# Mutating a nanobody against holo-[acyl-carrier-protein] synthase

The target, holo-[acyl-carrier-protein] synthase from unclassified Gammaproteobacteria: MIYGVGTDICKLSRIESMKSLDAFAEKILSDNEKKIFSSKDETQKIKFLGLQFAAKEAFVKALGTGFKKPMMPNQISVLRNDEGKPIIEFDESIKSFINDLGIKSSHVSLSDDGGYAVAFVILEA

The starting nanobody, numbered sequentially along its chain: QVQLVESGGGLVQAGGSLRLSCAASGYTEIVNARGWYRQAPGKERELVAGIILYIGMTYYADSVKGRFTISRDNAKNTVYLQMNSLKPEDTAVYYCAAGLSFSSDFDYWGQGTQVTVSS

Predicted structure:
């Protein structure tokens, strides 16, 4: 059963205009995502941050709660599985919170074009 | 279900300062982003400053960097825009806005407050 759906469109120029991409990355990325981020050039960093931010915003829209304790953006990882498919993983610190909401699976799709990053998230209970 | 009320607008001489306030009420727990937009006559509404509440990151349009500062008081559920070194081109209606996320457009809007900077 669908628990919720969320979508978010992130204007990449807003990411680009931030005081520090590294400071933004530090606040929204998990440790595993920071490893991926650190390997990218400046243009790739902006796109990566836009995609990851849109995915995390779409996630909390699907959840209906927004980001607040106990859940923060850096406790969610948007990664690729062995087949290259986008997946969502949760830090241990929030797994019980997610489980207590009755969420059994999550799905994410990402795209970018024309200076925008878009994410779509479905949560199943 | 979210209401935003702006205050602090008015007439000021060039080089002066104003502080705008935006008090939020209602179901504000999921409204993670706040912003100040402005619209001058005949121009499109533009985002001049924004803040992502859960991480404290701020955004400023190039035209206001170094002159405007967005801040928050979580206890009062209020954001502020401190506007210094005001110029005639800063004359506009200023709107407080709030969104479920920091997206291209925000979901909730105040009624606007006029800021007029005289030469």
């Amino acid at each position: 059963m669908i628990y919720g759906v969320g979508t978010d469109i992130c204007k990449l120029s807003r990411i680009e205009s931030m005081k520090s991409l590294d400071a933004f990355a530090e606040k929204i990325l998990s440790d595993n995502e920071k490893k991926i981020f650190s390997s990218k050039d400046e243009t790739q960093k902006i796109k990566f941050l836009g995609l990851q931010f849109a995915a995390k915003e779409a996630f909390v829209k699907a959840l209906g709660t927004g980001f607040k304790k106990p859940m923060m953006p850096n406790q969610i990882s948007v990664l690729r599985n062995d087949e290259g498919k986008p997946i969502i993983e949760f830090d241990e610190s929030i797994k019980s919170f997610i489980n207590d909401l009755g969420i059994k699976s999550s799905h994410v799709s990402l795209s970018d074009d024309g200076g925008y990053a878009v994410a779509f998230v479905i949560l199943e209970a | 279900q979210v209401q935003l009320v702006e205050s602090g607008g008015g007439l000021v001489q060039a080089g002066g300062s104003l502080r705008l306030s935006c008090a939020a009420s209602g179901y504000t727990e999921i409204v993670n982003a706040r912003g100040w937009y402005r619209q001058a006559p005949g121009k499109e509404r533009e985002l001049v400053a924004g803040i992502i509440l859960y991480i404290g990151m701020t955004y400023y349009a190039d035209s206001v960097k170094g002159r405007f500062t967005i801040s928050r008081d979580n206890a009062k559920n209020t954001v502020y825009l401190q506007m210094n070194s005001l110029k005639p081109e800063d004359t506009a209606v200023y709107y407080c806005a709030a969104g479920l996320s920091f997206s291209s457009d925000f979901d909730y809007w105040g009624q606007g407050t006029q800021v007029t900077v005289s030469s």

All structures and binding changes here were computed, and none was checked by measurement.

## Trial 1

The binder received p.Met57Ile in CDR2 and p.Gly99Glu in CDR3. Met57 had rested against the target's Phe24 and Lys27, while Gly99 had no lasting contact. The predictions suggested that the pair may make the binder more potent, and it became the working design.

Ile57 extended its hydrophobic contacts to the target's Met18 and Ala23, and Glu99 formed a salt bridge with target Arg14. The pose shifted: binder Tyr59 gained a hydrogen bond to Arg14, while Tyr37 and Leu47 let go of it. Either mutation could have been responsible.

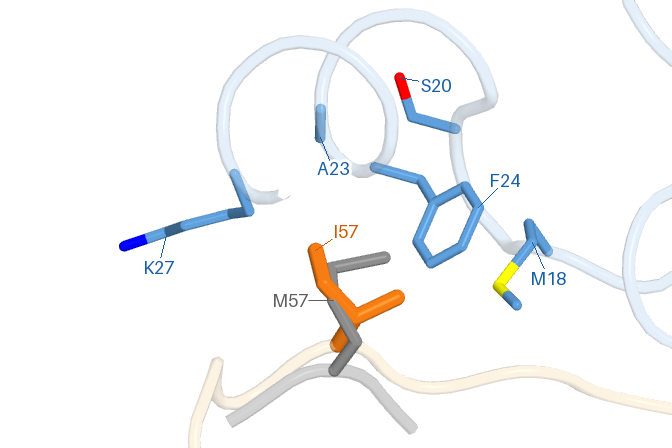
The p.Met57Ile site near target Met18, Ala23, Phe24 and Lys27, with the old side chain gray, the new one orange and target residues blue. Only one of the repeated predictions is pictured each time, with dashes for its possible hydrogen bonds; the description keeps to bonds found in a majority of the models.

## Trial 2

The CDR2 mutation p.Tyr59Arg replaced a tyrosine that hydrogen-bonded to the target's Arg14 and lay against Arg14, Ser17 and Met18. For predicted binding, it was very harmful.

The variant could not be placed reliably on the target. Losing the ring was a plausible cause, perhaps compounded by a positive charge beside Arg14.

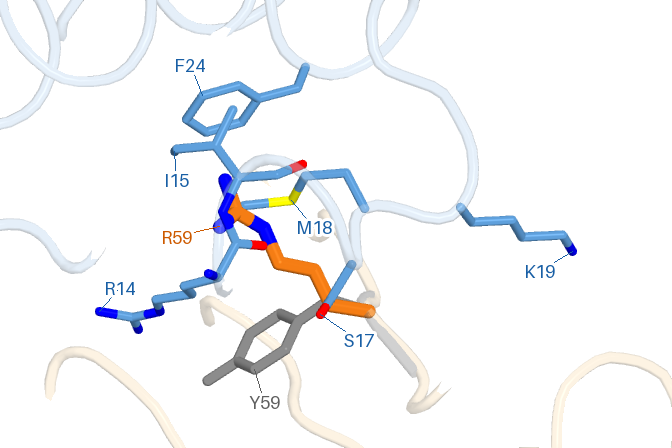
The p.Tyr59Arg variant overlaid on the earlier pose, near target Arg14, Ser17 and Met18.

## Trial 3

Here p.Ile52Tyr accompanied p.Tyr54Ser in CDR2. Ile52 had touched the target's Phe53; Tyr54 had hydrogen-bonded to target Glu57 and leaned on Phe67 and Pro73. Against the working design, the computed outcome was a loss.

Tyr52 reached target Arg14 and Met18 and hydrogen-bonded to Arg14, while binder Tyr59 lost its own bond to that arginine. Little Ser54 kept only Phe67. The new contacts apparently did not repay those surrendered, though neither mutation was tested alone.

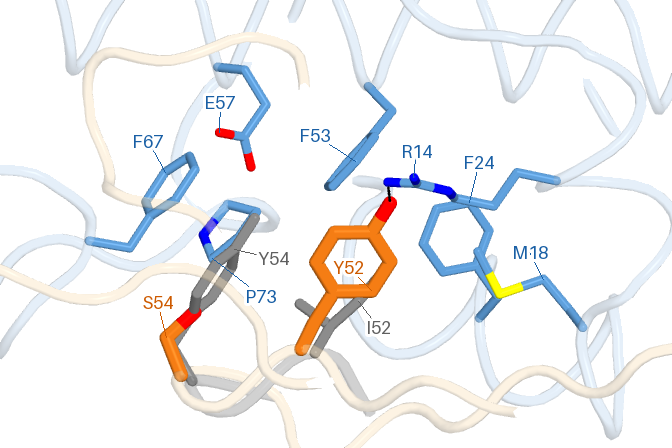
The p.Ile52Tyr and p.Tyr54Ser sites among target Arg14, Phe53, Glu57 and Phe67.

## Trial 4

In CDR3, p.Ser104Ile replaced a serine that only grazed the target's Asp8, Ile9 and Lys61. In the models, it appeared roughly neutral and was not kept.

Ile104 settled against target Ile9, perhaps trading faint polar contacts for a hydrophobic one of similar worth.

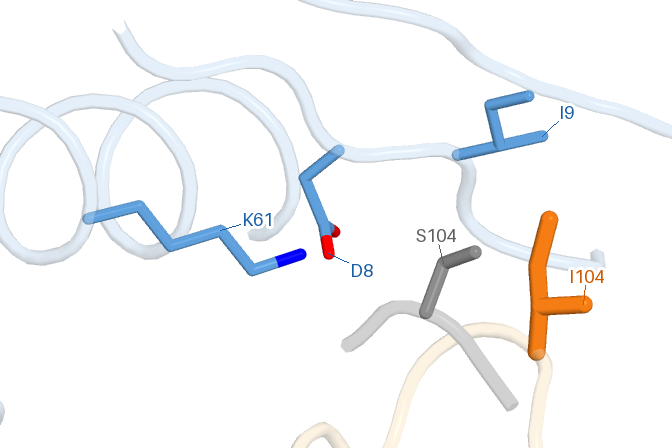
The p.Ser104Ile site beside target Asp8, Ile9 and Lys61.

## Trial 5

This trial combined p.Tyr59Asp with p.Ser103Arg in CDR3. Tyr59 had engaged the target's Arg14, Ser17 and Met18, and Ser103 had made a backbone hydrogen bond with target Lys61. With both, the binder was expected to bind far less tightly.

No dependable pose emerged. Losing the tyrosine again may have sufficed, although Arg103 could have contributed.

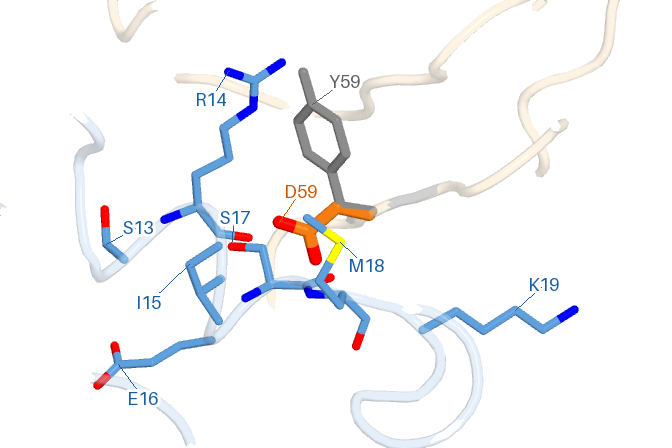
The p.Tyr59Asp site overlaid on the earlier pose, near target Arg14, Ser17 and Met18.

## Trial 6

The mutation p.Gly56Asp altered a CDR2 glycine with no persistent hold on the target. Predicted binding went up, and the variant became the working design.

Asp56 made no consistent contact either, though binder Ile30 now met target Lys68. The contacts did not clearly explain the gain; replacing a flexible glycine may have steadied the loop.

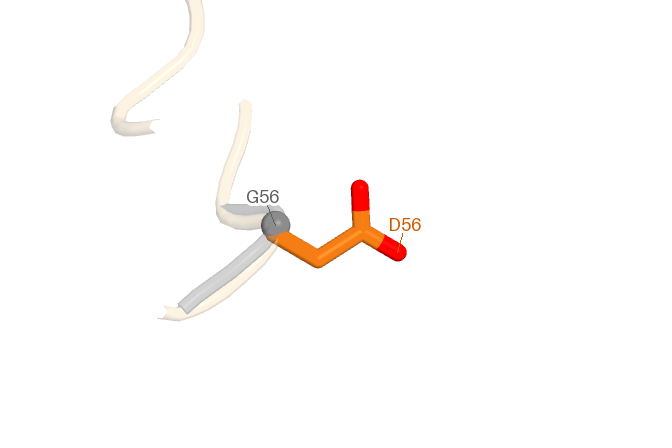
The p.Gly56Asp site, with no target residue close enough to draw.

## Trial 7

Next came p.Ile55Phe and p.Thr58Leu in CDR2. Ile55 had nestled against the target's Phe24, Lys27 and Pro73, and Thr58 had shared a backbone-to-backbone hydrogen bond with target Lys19. The models indicated that the pair may leave the binder much less potent.

The complex had no trustworthy pose. Phenylalanine may have crowded its site, or leucine may have disturbed the backbone pairing.

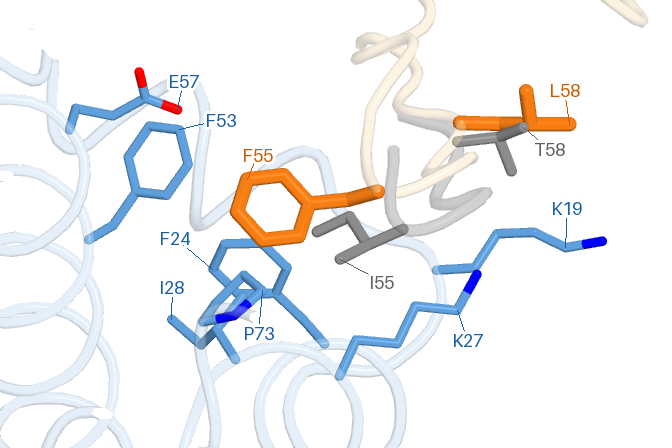
The p.Ile55Phe and p.Thr58Leu sites near target Lys19, Phe24, Lys27 and Pro73.

## Trial 8

CDR3 received p.Ser101Thr and p.Asp105Arg. Ser101 had brushed the target's Lys61 and Gly66, while Asp105 had no regular partner there. The combination was beneficial for predicted binding and became the working design.

Thr101 lightly touched those residues plus target Glu57 and Thr65, Arg105 stayed clear, and binder Ile30 lost target Lys68. These contacts offered little explanation, and neither mutation could be credited separately.

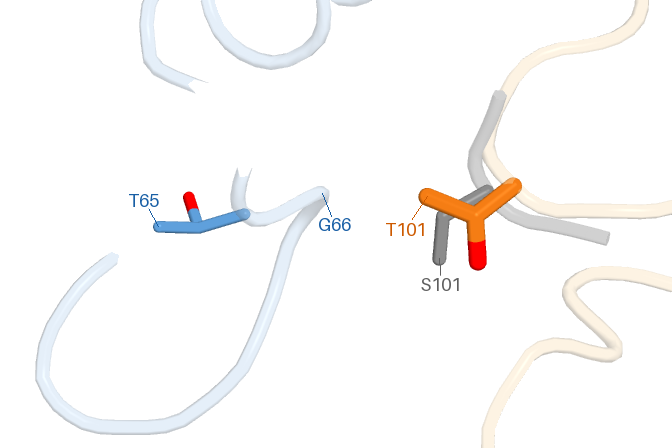
The p.Ser101Thr site beside target Thr65 and Gly66.

## Trial 9

In CDR1, p.Asn32Tyr replaced an asparagine that just reached the target's Glu57. The modelled outcome, relative to the working design, was a loss.

Tyr32 pressed against that glutamate. Binder Ile57 and Phe102 gained contacts, while Ile55 lost target Pro73. The bulky ring may have nudged neighbouring loops into a less favorable fit.

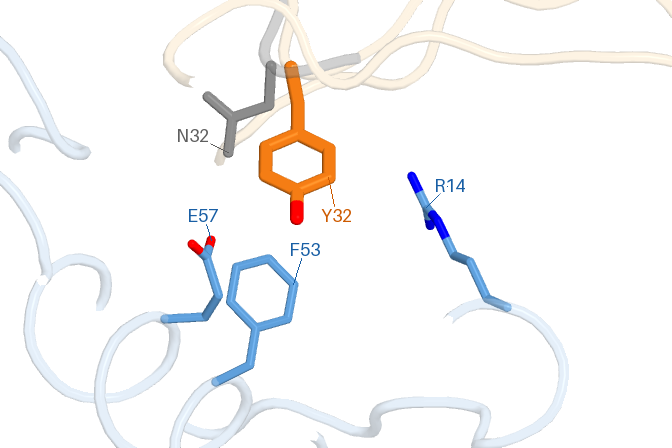
The p.Asn32Tyr site near target Arg14, Phe53 and Glu57.

## Trial 10

The mutation p.Tyr59Glu revisited the tyrosine lying against the target's Arg14, Ser17 and Met18. In the predictions, it appeared to compromise binding severely.

Glu59 formed a salt bridge with target Arg14, hydrogen-bonded to Ser17 and touched Met18. However, binder Glu99 lost its own bridge, and binder Arg105 came close to the like-charged Arg14. With replacements of either charge faring badly, the tyrosine ring itself probably mattered.

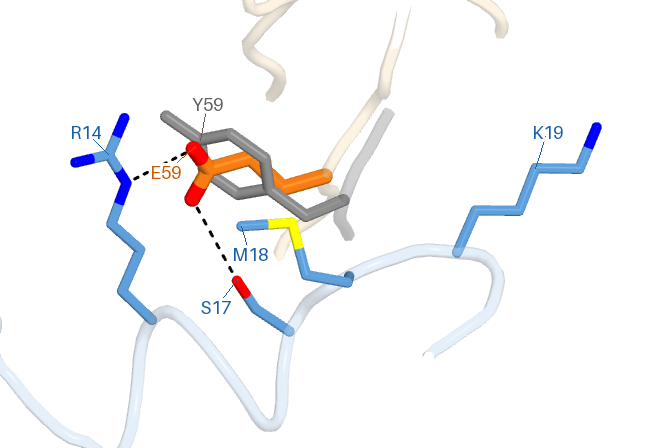
The p.Tyr59Glu site beside target Arg14, Ser17, Met18 and Lys19.

## Trial 11

This CDR1 trial paired p.Thr28Ile with p.Asn32Tyr. Thr28 had no stable contact, and Asn32 had skimmed the target's Glu57. The binder was expected to bind less tightly than the working design.

Ile28 remained unengaged. Tyr32 hydrogen-bonded to target Glu57, but binder Ile55 again lost target Pro73. The added bond apparently did not offset the cost of accommodating the ring.

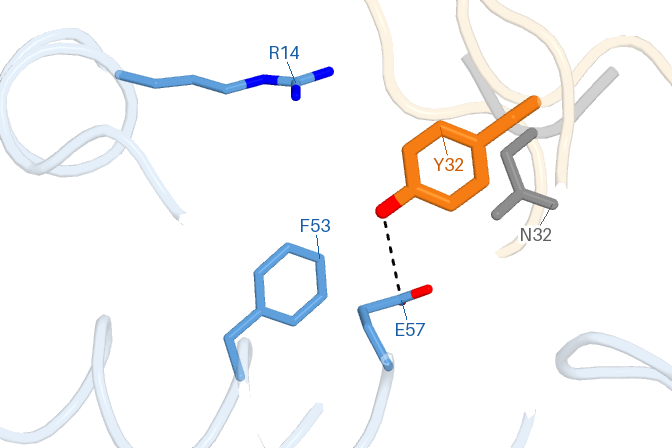
The p.Asn32Tyr site near target Arg14, Phe53 and Glu57.

## Trial 12

Here p.Asn32Tyr came with p.Leu100Arg in CDR3. Asn32 had lain at the edge of the target's Glu57, and Leu100 had no lasting contact. Computed binding went down.

Tyr32 again hydrogen-bonded to the glutamate, and Arg100 found no partner. Binder Ile55 kept target Pro73 this time, so losing that contact could not explain all the Tyr32 results. The tyrosine remained the common suspect.

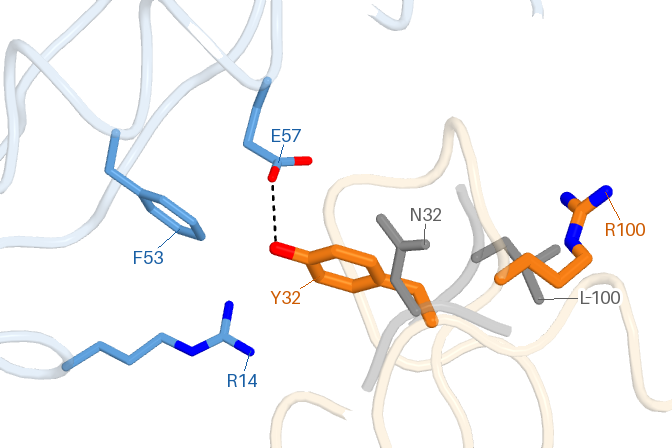
The p.Asn32Tyr and p.Leu100Arg variant, with target Arg14, Phe53 and Glu57.

## Trial 13

In CDR2, p.Ile52Met replaced an isoleucine now in only light contact with the target's Arg14, Met18, Phe24 and Phe53. The calculations suggested it may make the binder far less potent.

Met52 sat more firmly against all of them, so the contacts did not explain the drop. Isoleucine's compact, branched shape may have supported the loop in a way neither methionine nor tyrosine could.

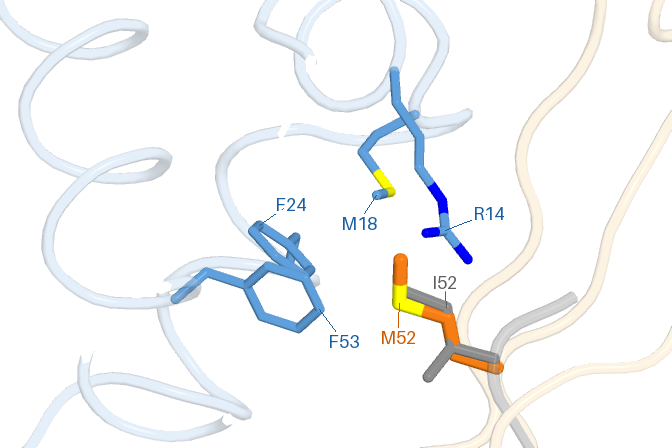
The p.Ile52Met site among target Arg14, Met18, Phe24 and Phe53.

## Trial 14

The mutation p.Ser104Ile returned on the newer working design, where Ser104 hydrogen-bonded to the target's Asp8, Lys61 and the backbone of Ile9. For predicted binding, it was harmful.

Ile104 held no steady position against the target. The swap had been neutral when the serine was scarcely engaged; now it probably cost a useful polar network.

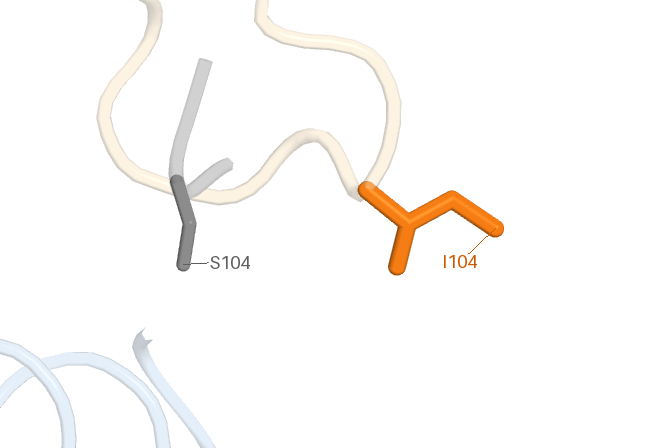
The p.Ser104Ile site with the old binder overlaid on the new pose and no target residue close enough to draw.

## Trial 15

This trial joined p.Ala33Val in CDR1 with p.Ser104Ala. Ala33 had grazed the target's Arg14, while Ser104 had bonded to target Asp8, Ile9 and Lys61. The predicted outcome was a loss.

Val33 stayed marginal, Ala104 disengaged, and binder Phe102 left target Lys61 and Gly64 for Cys10. The missing hydroxyl was a likely cause, though valine could have contributed.

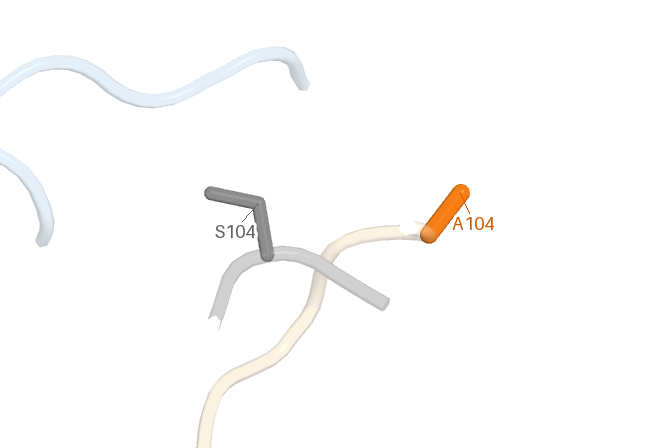
The p.Ser104Ala site with the old binder overlaid on the new pose and no target residue close enough to draw.

## The final design and what the target favors

The best design came from trial 8 and carried p.Gly56Asp, p.Met57Ile, p.Gly99Glu, p.Ser101Thr and p.Asp105Arg. It had a confidently modelled interface and was predicted to bind far better than the starting nanobody.

Its sequence: QVQLVESGGGLVQAGGSLRLSCAASGYTEIVNARGWYRQAPGKERELVAGIILYIDITYYADSVKGRFTISRDNAKNTVYLQMNSLKPEDTAVYYCAAELTFSSRFDYWGQGTQVTVSS

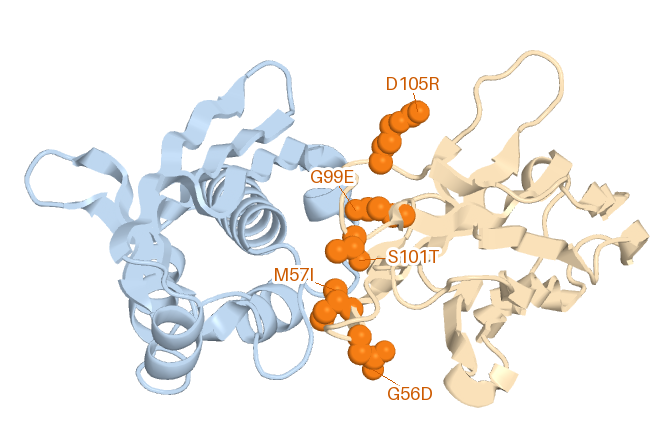
The whole final complex, with the target pale blue, the binder pale orange and side chains that differ from the start as orange spheres.

The predictions favored an interface carried largely by CDR2. Binder Tyr59 offered a ring and hydrogen bond to the target's Arg14 region, and Tyr54 did likewise around target Glu57, Phe67 and Pro73. Branched, hydrophobic Ile55 and Ile57 covered target Phe24 and Lys27, while the backbones of binder Thr58 and Tyr60 paired with target Lys19 and Ser17.

In CDR3, the favored design placed acidic Glu99 against target Arg14, aromatic Phe102 against target Lys61 and Gly64, and small, polar Ser104 beside target Asp8, Ile9 and Lys61.

The models argued against charge at binder position 59, tyrosine at 32, replacing Ile52, enlarging 55 and 58 together, and removing Ser104's hydroxyl once it was engaged. Extra contacts alone were a poor guide to predicted binding, especially when they displaced existing ones.